Ranking nanobody variants against a chagasin-domain protein

The target was a proteinase inhibitor I42 chagasin domain-containing protein from Amycolatopsis, possibly just one domain of it. The site covered several beta strands and nearby loops, offering hydrophobic side chains, acidic groups and exposed backbone.

Target sequence: MRVITLEADGAAADVAPGERLELRLPENAGTGYQWVLDGPEPPLRVVEETLHPVADRAGGTGEHRFVLHADAPGETTLVARHARPWAPESELRRFRLTVRVR

Starting nanobody (VHH) sequence: AVQLQASGGGFVQPGGSLRLSCAASGFTLSNILLGWFRQAPGKEREFVSAIHWNIGYTYYADSVKGRFTISRDNSKNTVYLQMNSLRAEDTATYYCAAILLIRTSSSEPYEYWGQGTQVTVSS

All structures were modelled, and the effects on binding were predicted from them rather than measured.

At the start, nanobody L33 and I99 lay against target P85 and W86, with framework residues F37 and F47 also meeting that tryptophan. CDR2 reached target A29, Q34 and L51, while the CDR3 backbone hydrogen-bonded to target L37 and G39. Each trial mutated the nanobody and compared it with the baseline, the best design up to that point.

Trial 1 made Y57F in CDR2, and predicted binding was about unchanged. Without its hydroxyl, the ring still rested on target A29 and exchanged target P53 for L51. The hydroxyl appeared to matter little, and the starting design remained the baseline.

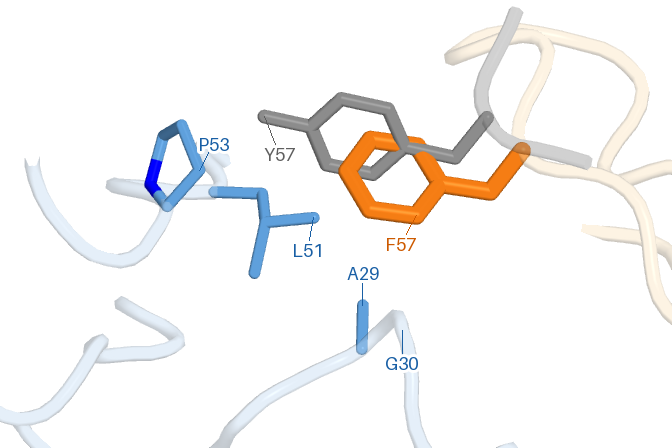
Y57F is shown with target A29, L51 and P53, the old side chain in gray, the new one in orange and target residues in blue. The close-ups each come from a single predicted structure, whose polar contacts are dashed; the description keeps to bonds found in a majority of the models.

In trial 2, Y59H also ranked about level and was not kept. The CDR2 tyrosine had touched target A29, G32 and W86 and hydrogen-bonded to Q34, whereas histidine retained only W86. New CDR3 contacts with target L37 and E41 may have offset the loss.

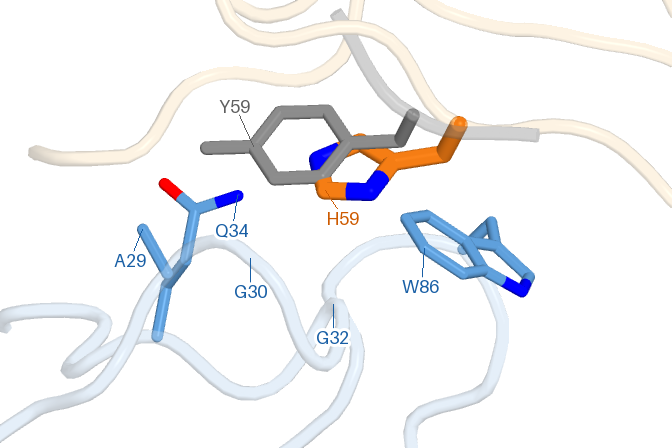
Y59H is shown with target A29, G32, Q34 and W86.

Trial 3 tried Y59R, which ranked lower. Arginine could not be placed reliably, so its contacts offered no explanation. Since histidine had been tolerated, this position beside target W86 may suit a ring better than a flexible, charged chain.

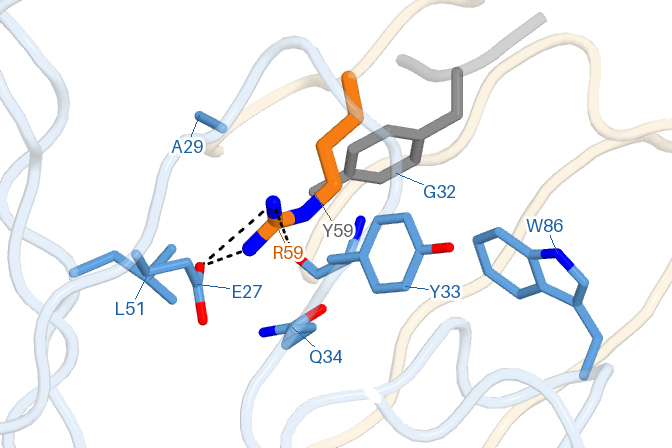
Y59R is shown with target A29, G32, Q34 and W86.

Trial 4 combined N31T + L33A in CDR1 and reduced predicted binding. Nanobody N31 had only grazed target E49, while L33 had leaned on target P85 and W86. The placement of both replacements was uncertain. Shortening the leucine plausibly cost hydrophobic contact, but its effect was not isolated.

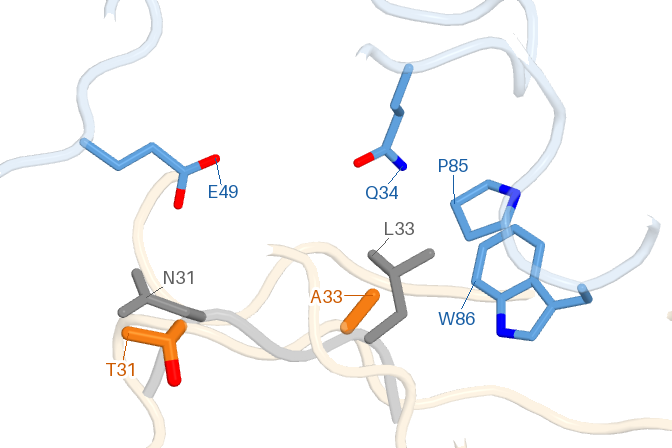
N31T + L33A is shown with target Q34, E49, P85 and W86.

Trial 5 made N31R, and predicted binding was greatly improved. Where asparagine had scarcely reached target E49, arginine lay against target V46 and hydrogen-bonded to its backbone. Its length probably brought a hydrogen-bond donor within reach of that strand. Nanobody I102 and S106 also gained contacts with target L37 and E41, respectively, although CDR2 lost some packing. This variant became the baseline.

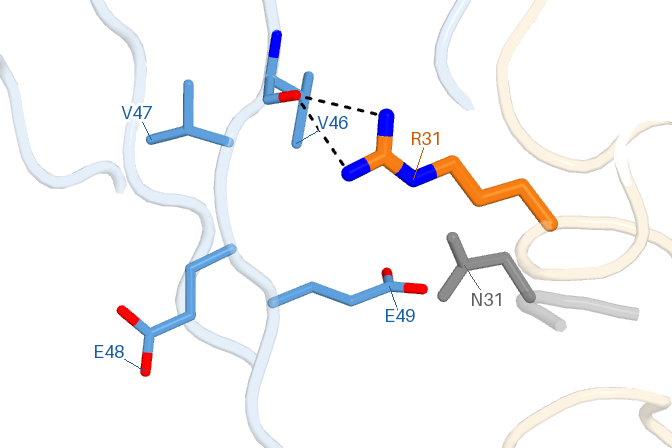
N31R is shown with target V46, V47, E48 and E49.

In trial 6, I102G + S105N in CDR3 ranked lower. Nanobody I102 had nestled against target L37 and V46, but glycine hardly met L37, and asparagine at 105 lost a faint contact with target E41. The nanobody shifted, its R31 leaving target V46 and its L101 losing the backbone bond to target L37. Removing the isoleucine side chain may have loosened the loop, though either mutation could have contributed.

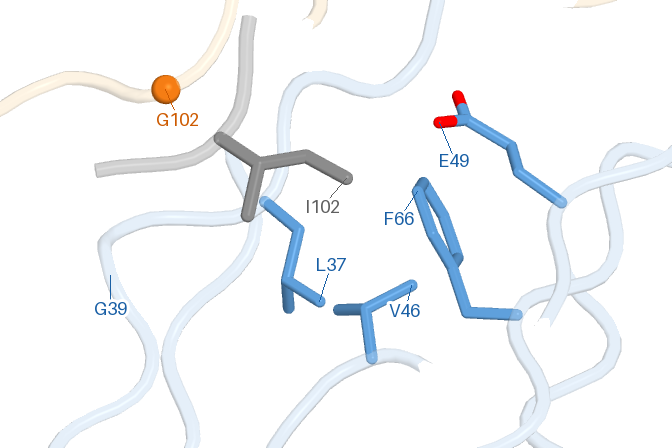
I102G is shown with target L37, V46 and F66.

Trial 7 introduced H52R in CDR2, and predicted binding was reduced. Histidine had only brushed target Q34 and E49, whereas arginine hydrogen-bonded to Q34 and formed salt bridges with target E27 and E49. However, nanobody R103 lost its salt bridge to target D38. That loss, or the cost of stripping water from charged groups, may have outweighed the gains.

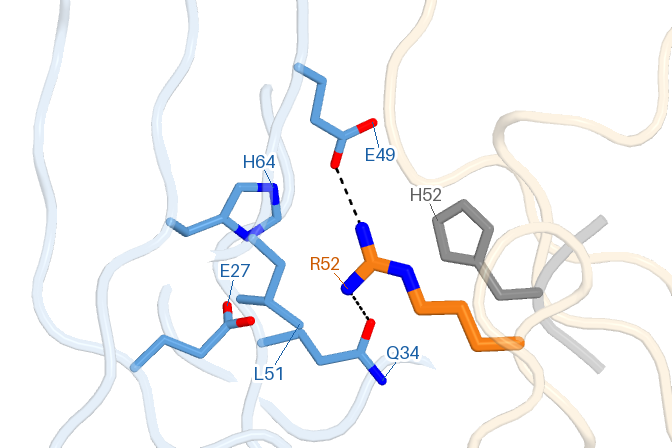
H52R is shown with target E27, Q34 and E49.

Trial 8, H52Q + Y110D, also ranked lower. Glutamine hydrogen-bonded to target Q34 and E49, but aspartate in CDR3 gave up the tyrosine's hydrogen bond and packing with target D38. Other nanobody residues gathered around target E49, while bonds to target V46, D38 and E41 disappeared. Added negative charge may have suited this acidic surface poorly.

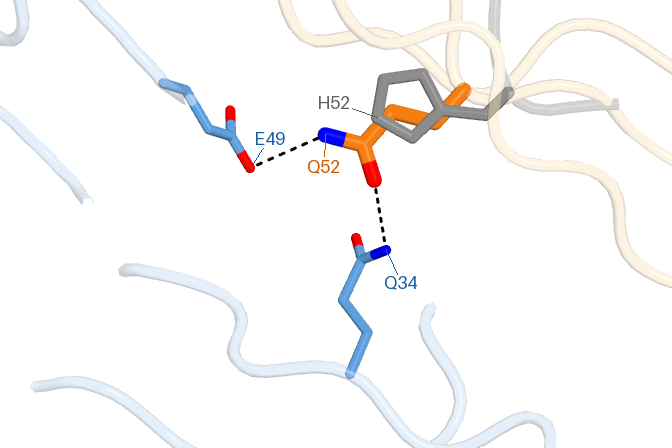
H52Q is shown with target Q34 and E49.

With I102Y + Y110E in trial 9, predicted binding was sharply reduced. Tyrosine at 102 kept the contacts with target L37 and V46, but glutamate at 110 lost target D38 and only skimmed target R81. Nanobody R31 also lost its hold on target V46. Both the bulkier ring and the negative charge were plausible causes.

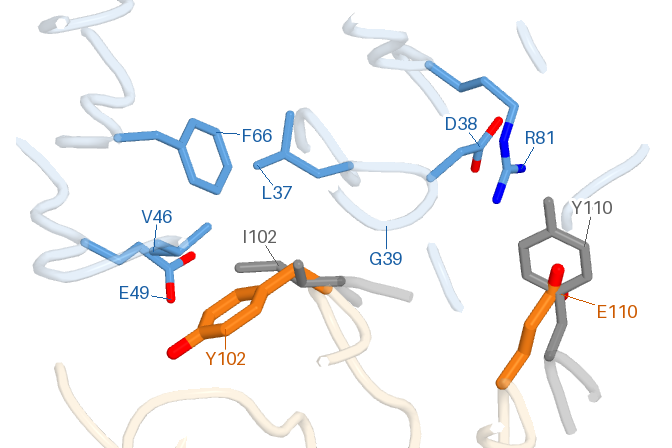
I102Y + Y110E is shown with target L37, D38, V46 and R81.

Trial 10 paired I99F + Y110K in CDR3 and ranked higher. Phenylalanine occupied the same place against target P85 and W86, where an aromatic face could suit the proline and indole rings. Lysine lost the contacts with target D38 and found no stable partner, so that hydrogen bond was dispensable here, and its positive charge may have complemented the acidic site. Nanobody H52 also gained a hydrogen bond to target E49. Both mutations entered the baseline, their separate contributions unknown.

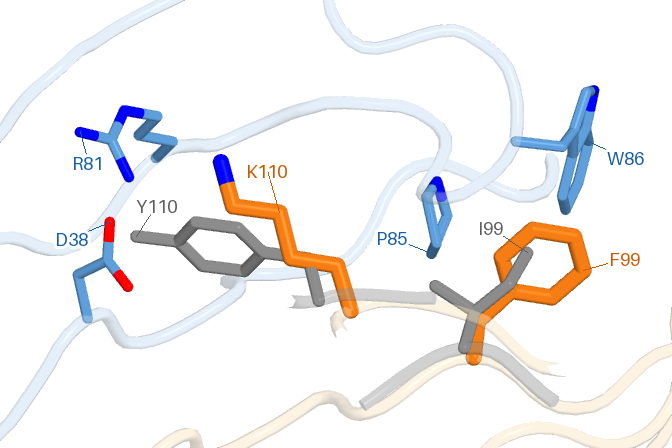
I99F + Y110K is shown with target D38, R81, P85 and W86.

In trial 11, H52N + I102R ranked far lower. Position 52 switched its hydrogen bond from target E49 to Q34, and nanobody Y59 lost its own bond to Q34. Arginine at 102 kept target L37 and V46 and formed a salt bridge with E49, but lost the isoleucine's contact with target F66. A charged group may have fitted this hydrophobic patch poorly.

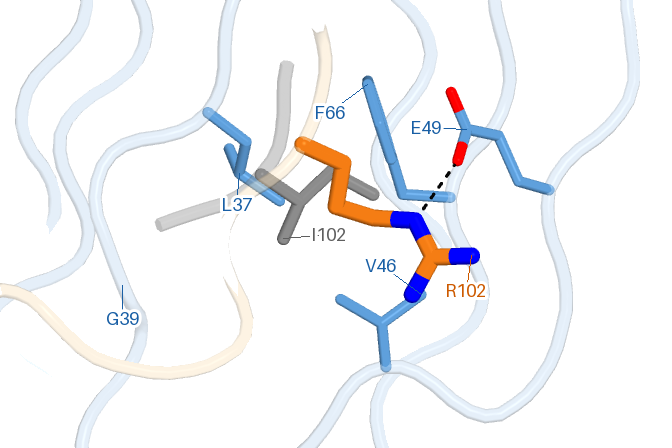
I102R is shown with target L37, V46, E49 and F66.

Trial 12 made I32Y + Y57T, which greatly improved predicted binding. Position 32 in CDR1 had no lasting target contact before or after, and threonine at 57 only grazed target L51, against which tyrosine had rested. Nanobody R103 gained packing with target D38, but the contacts did not explain so large an effect. The pair was carried forward into the baseline.

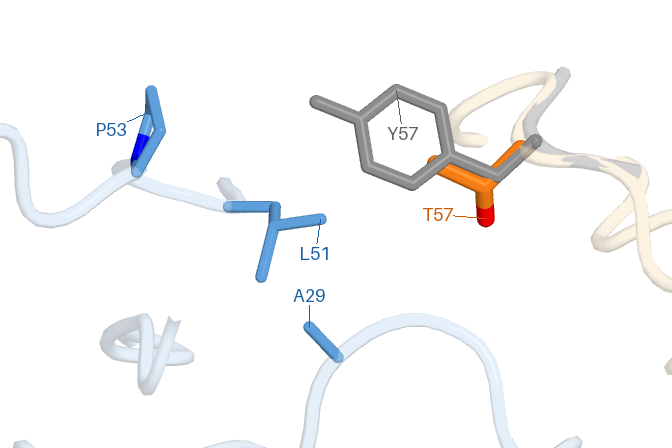
Y57T is shown with target A29, L51 and P53.

Trial 13 tested F99R + S106M, and predicted binding was strongly reduced. Arginine kept target W86 but traded P85 for P88, and nanobody L33 and L101 both lost target Q34. Methionine at 106, like serine, hardly reached target E41. Replacing a hydrophobic ring with a charge seemed the likelier cause, though it was not tested alone.

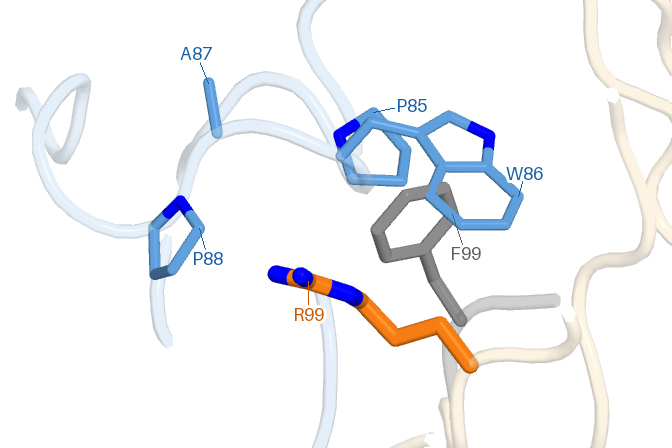
F99R is shown with target P85, W86 and P88.

In trial 14, F99W + R103S left predicted binding about unchanged. Tryptophan covered target P85 and W86 as phenylalanine had. Serine lost the arginine's packing with target D38 but preserved the bonds to target L37 and G39, which ran from backbone to backbone. Both mutations may have been tolerated, or their effects may have cancelled. Neither was kept.

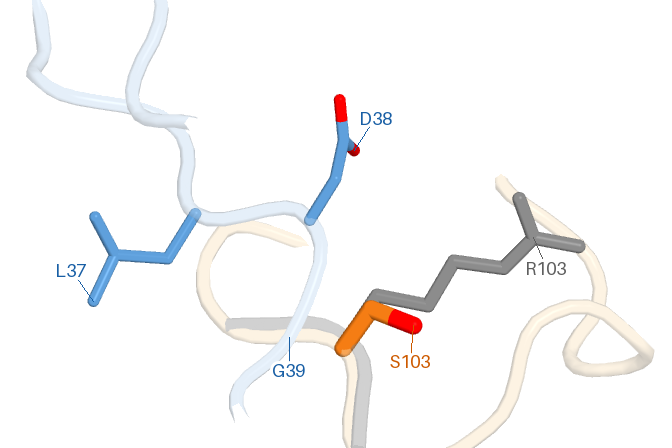
R103S is shown with target L37, D38 and G39.

Trial 15 repeated H52N + I102R on the newer baseline, and the pair again ranked far lower. Position 52 once more moved from target E49 to Q34, and position 102 exchanged target F66 for a salt bridge with E49. This time nanobody Y59 lost no hydrogen bond, suggesting that its loss was not needed for the penalty.

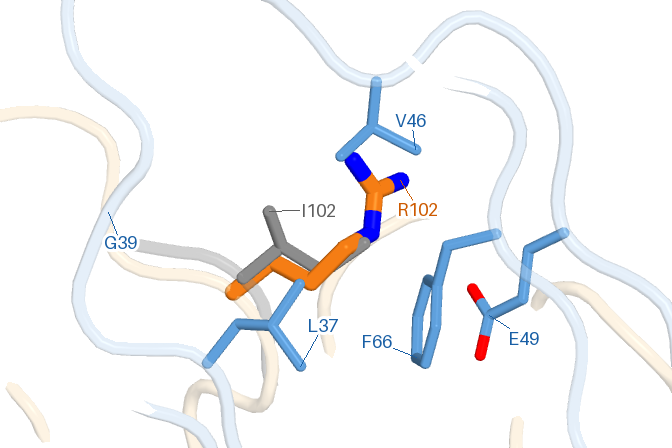
I102R is shown with target L37, V46, E49 and F66.

Trial 16 made I102Y alone, greatly reducing predicted binding. Tyrosine retained target L37, V46 and F66 and added E49, but neighbouring nanobody R103 lost its backbone bond to target L37 and its packing with D38. The larger ring probably disturbed the backbone pairing, and may also have contributed to the result of trial 9.

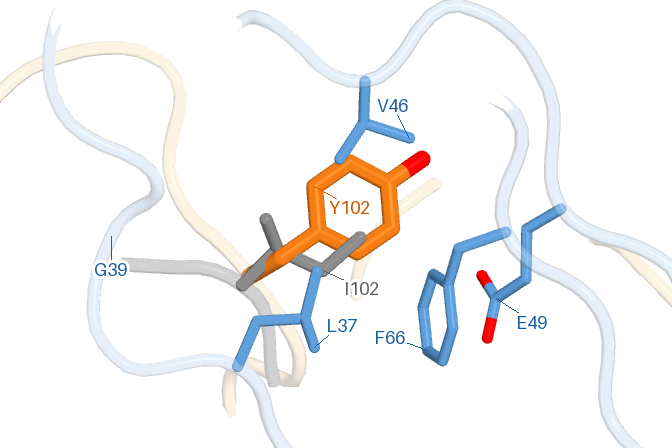
I102Y is shown with target L37, V46, E49 and F66.

Trial 17, S105T, ranked about level with the baseline and was not adopted. Serine and threonine both made only glancing contact with target E41, so the extra methyl group apparently had little to act on.

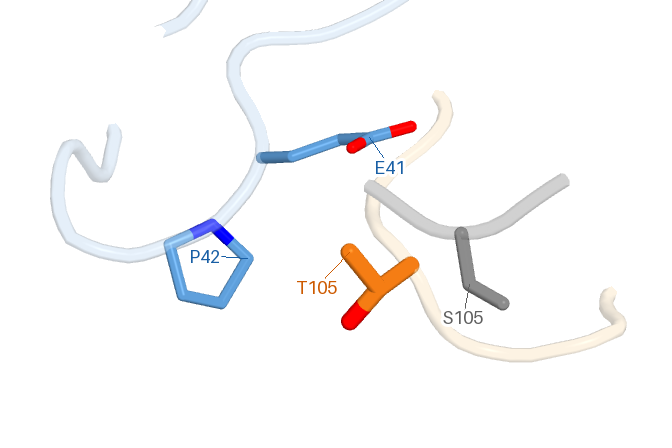
S105T is shown with target E41 and P42.

The best design overall came from trial 12. It carried N31R + I32Y + Y57T + I99F + Y110K, ranked far higher than the start and had a confidently predicted interface.

Final nanobody sequence: AVQLQASGGGFVQPGGSLRLSCAASGFTLSRYLLGWFRQAPGKEREFVSAIHWNIGTTYYADSVKGRFTISRDNSKNTVYLQMNSLRAEDTATYYCAAFLLIRTSSSEPKEYWGQGTQVTVSS

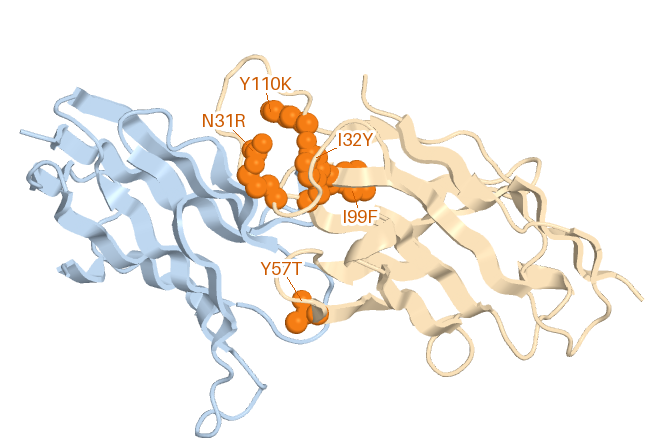
The final complex is shown with the target in pale blue, the nanobody in pale orange and side chains that differ from the start as orange spheres.

The predictions favored a binder that covered target P85 and W86 with hydrophobic side chains, supplied by nanobody L33, F37, F47 and an aromatic residue at 99. They also favored pairing the backbone of nanobody 101 and 103 with target L37 and G39, with isoleucine at 102 against target L37, V46 and F66. Arginine at nanobody 31 gave the clearest gain from a single mutation, although its V46 contact was not among the main contacts of the final model. In CDR2, histidine at 52 suited target E49, and a ring at 59 fared better than arginine. Nanobody Y32 with T57, and K110 with F99, were favored as pairs.

The changes to avoid, by these predictions, were arginine at nanobody 52 or 59 and tyrosine at 102. Combined mutations also cast doubt on alanine at 33, arginine at 99, glycine or arginine at 102, and acidic residues at 110. Extra salt bridges did not reliably improve predicted binding, and the higher-ranking designs kept both the hydrophobic packing and the backbone pairing.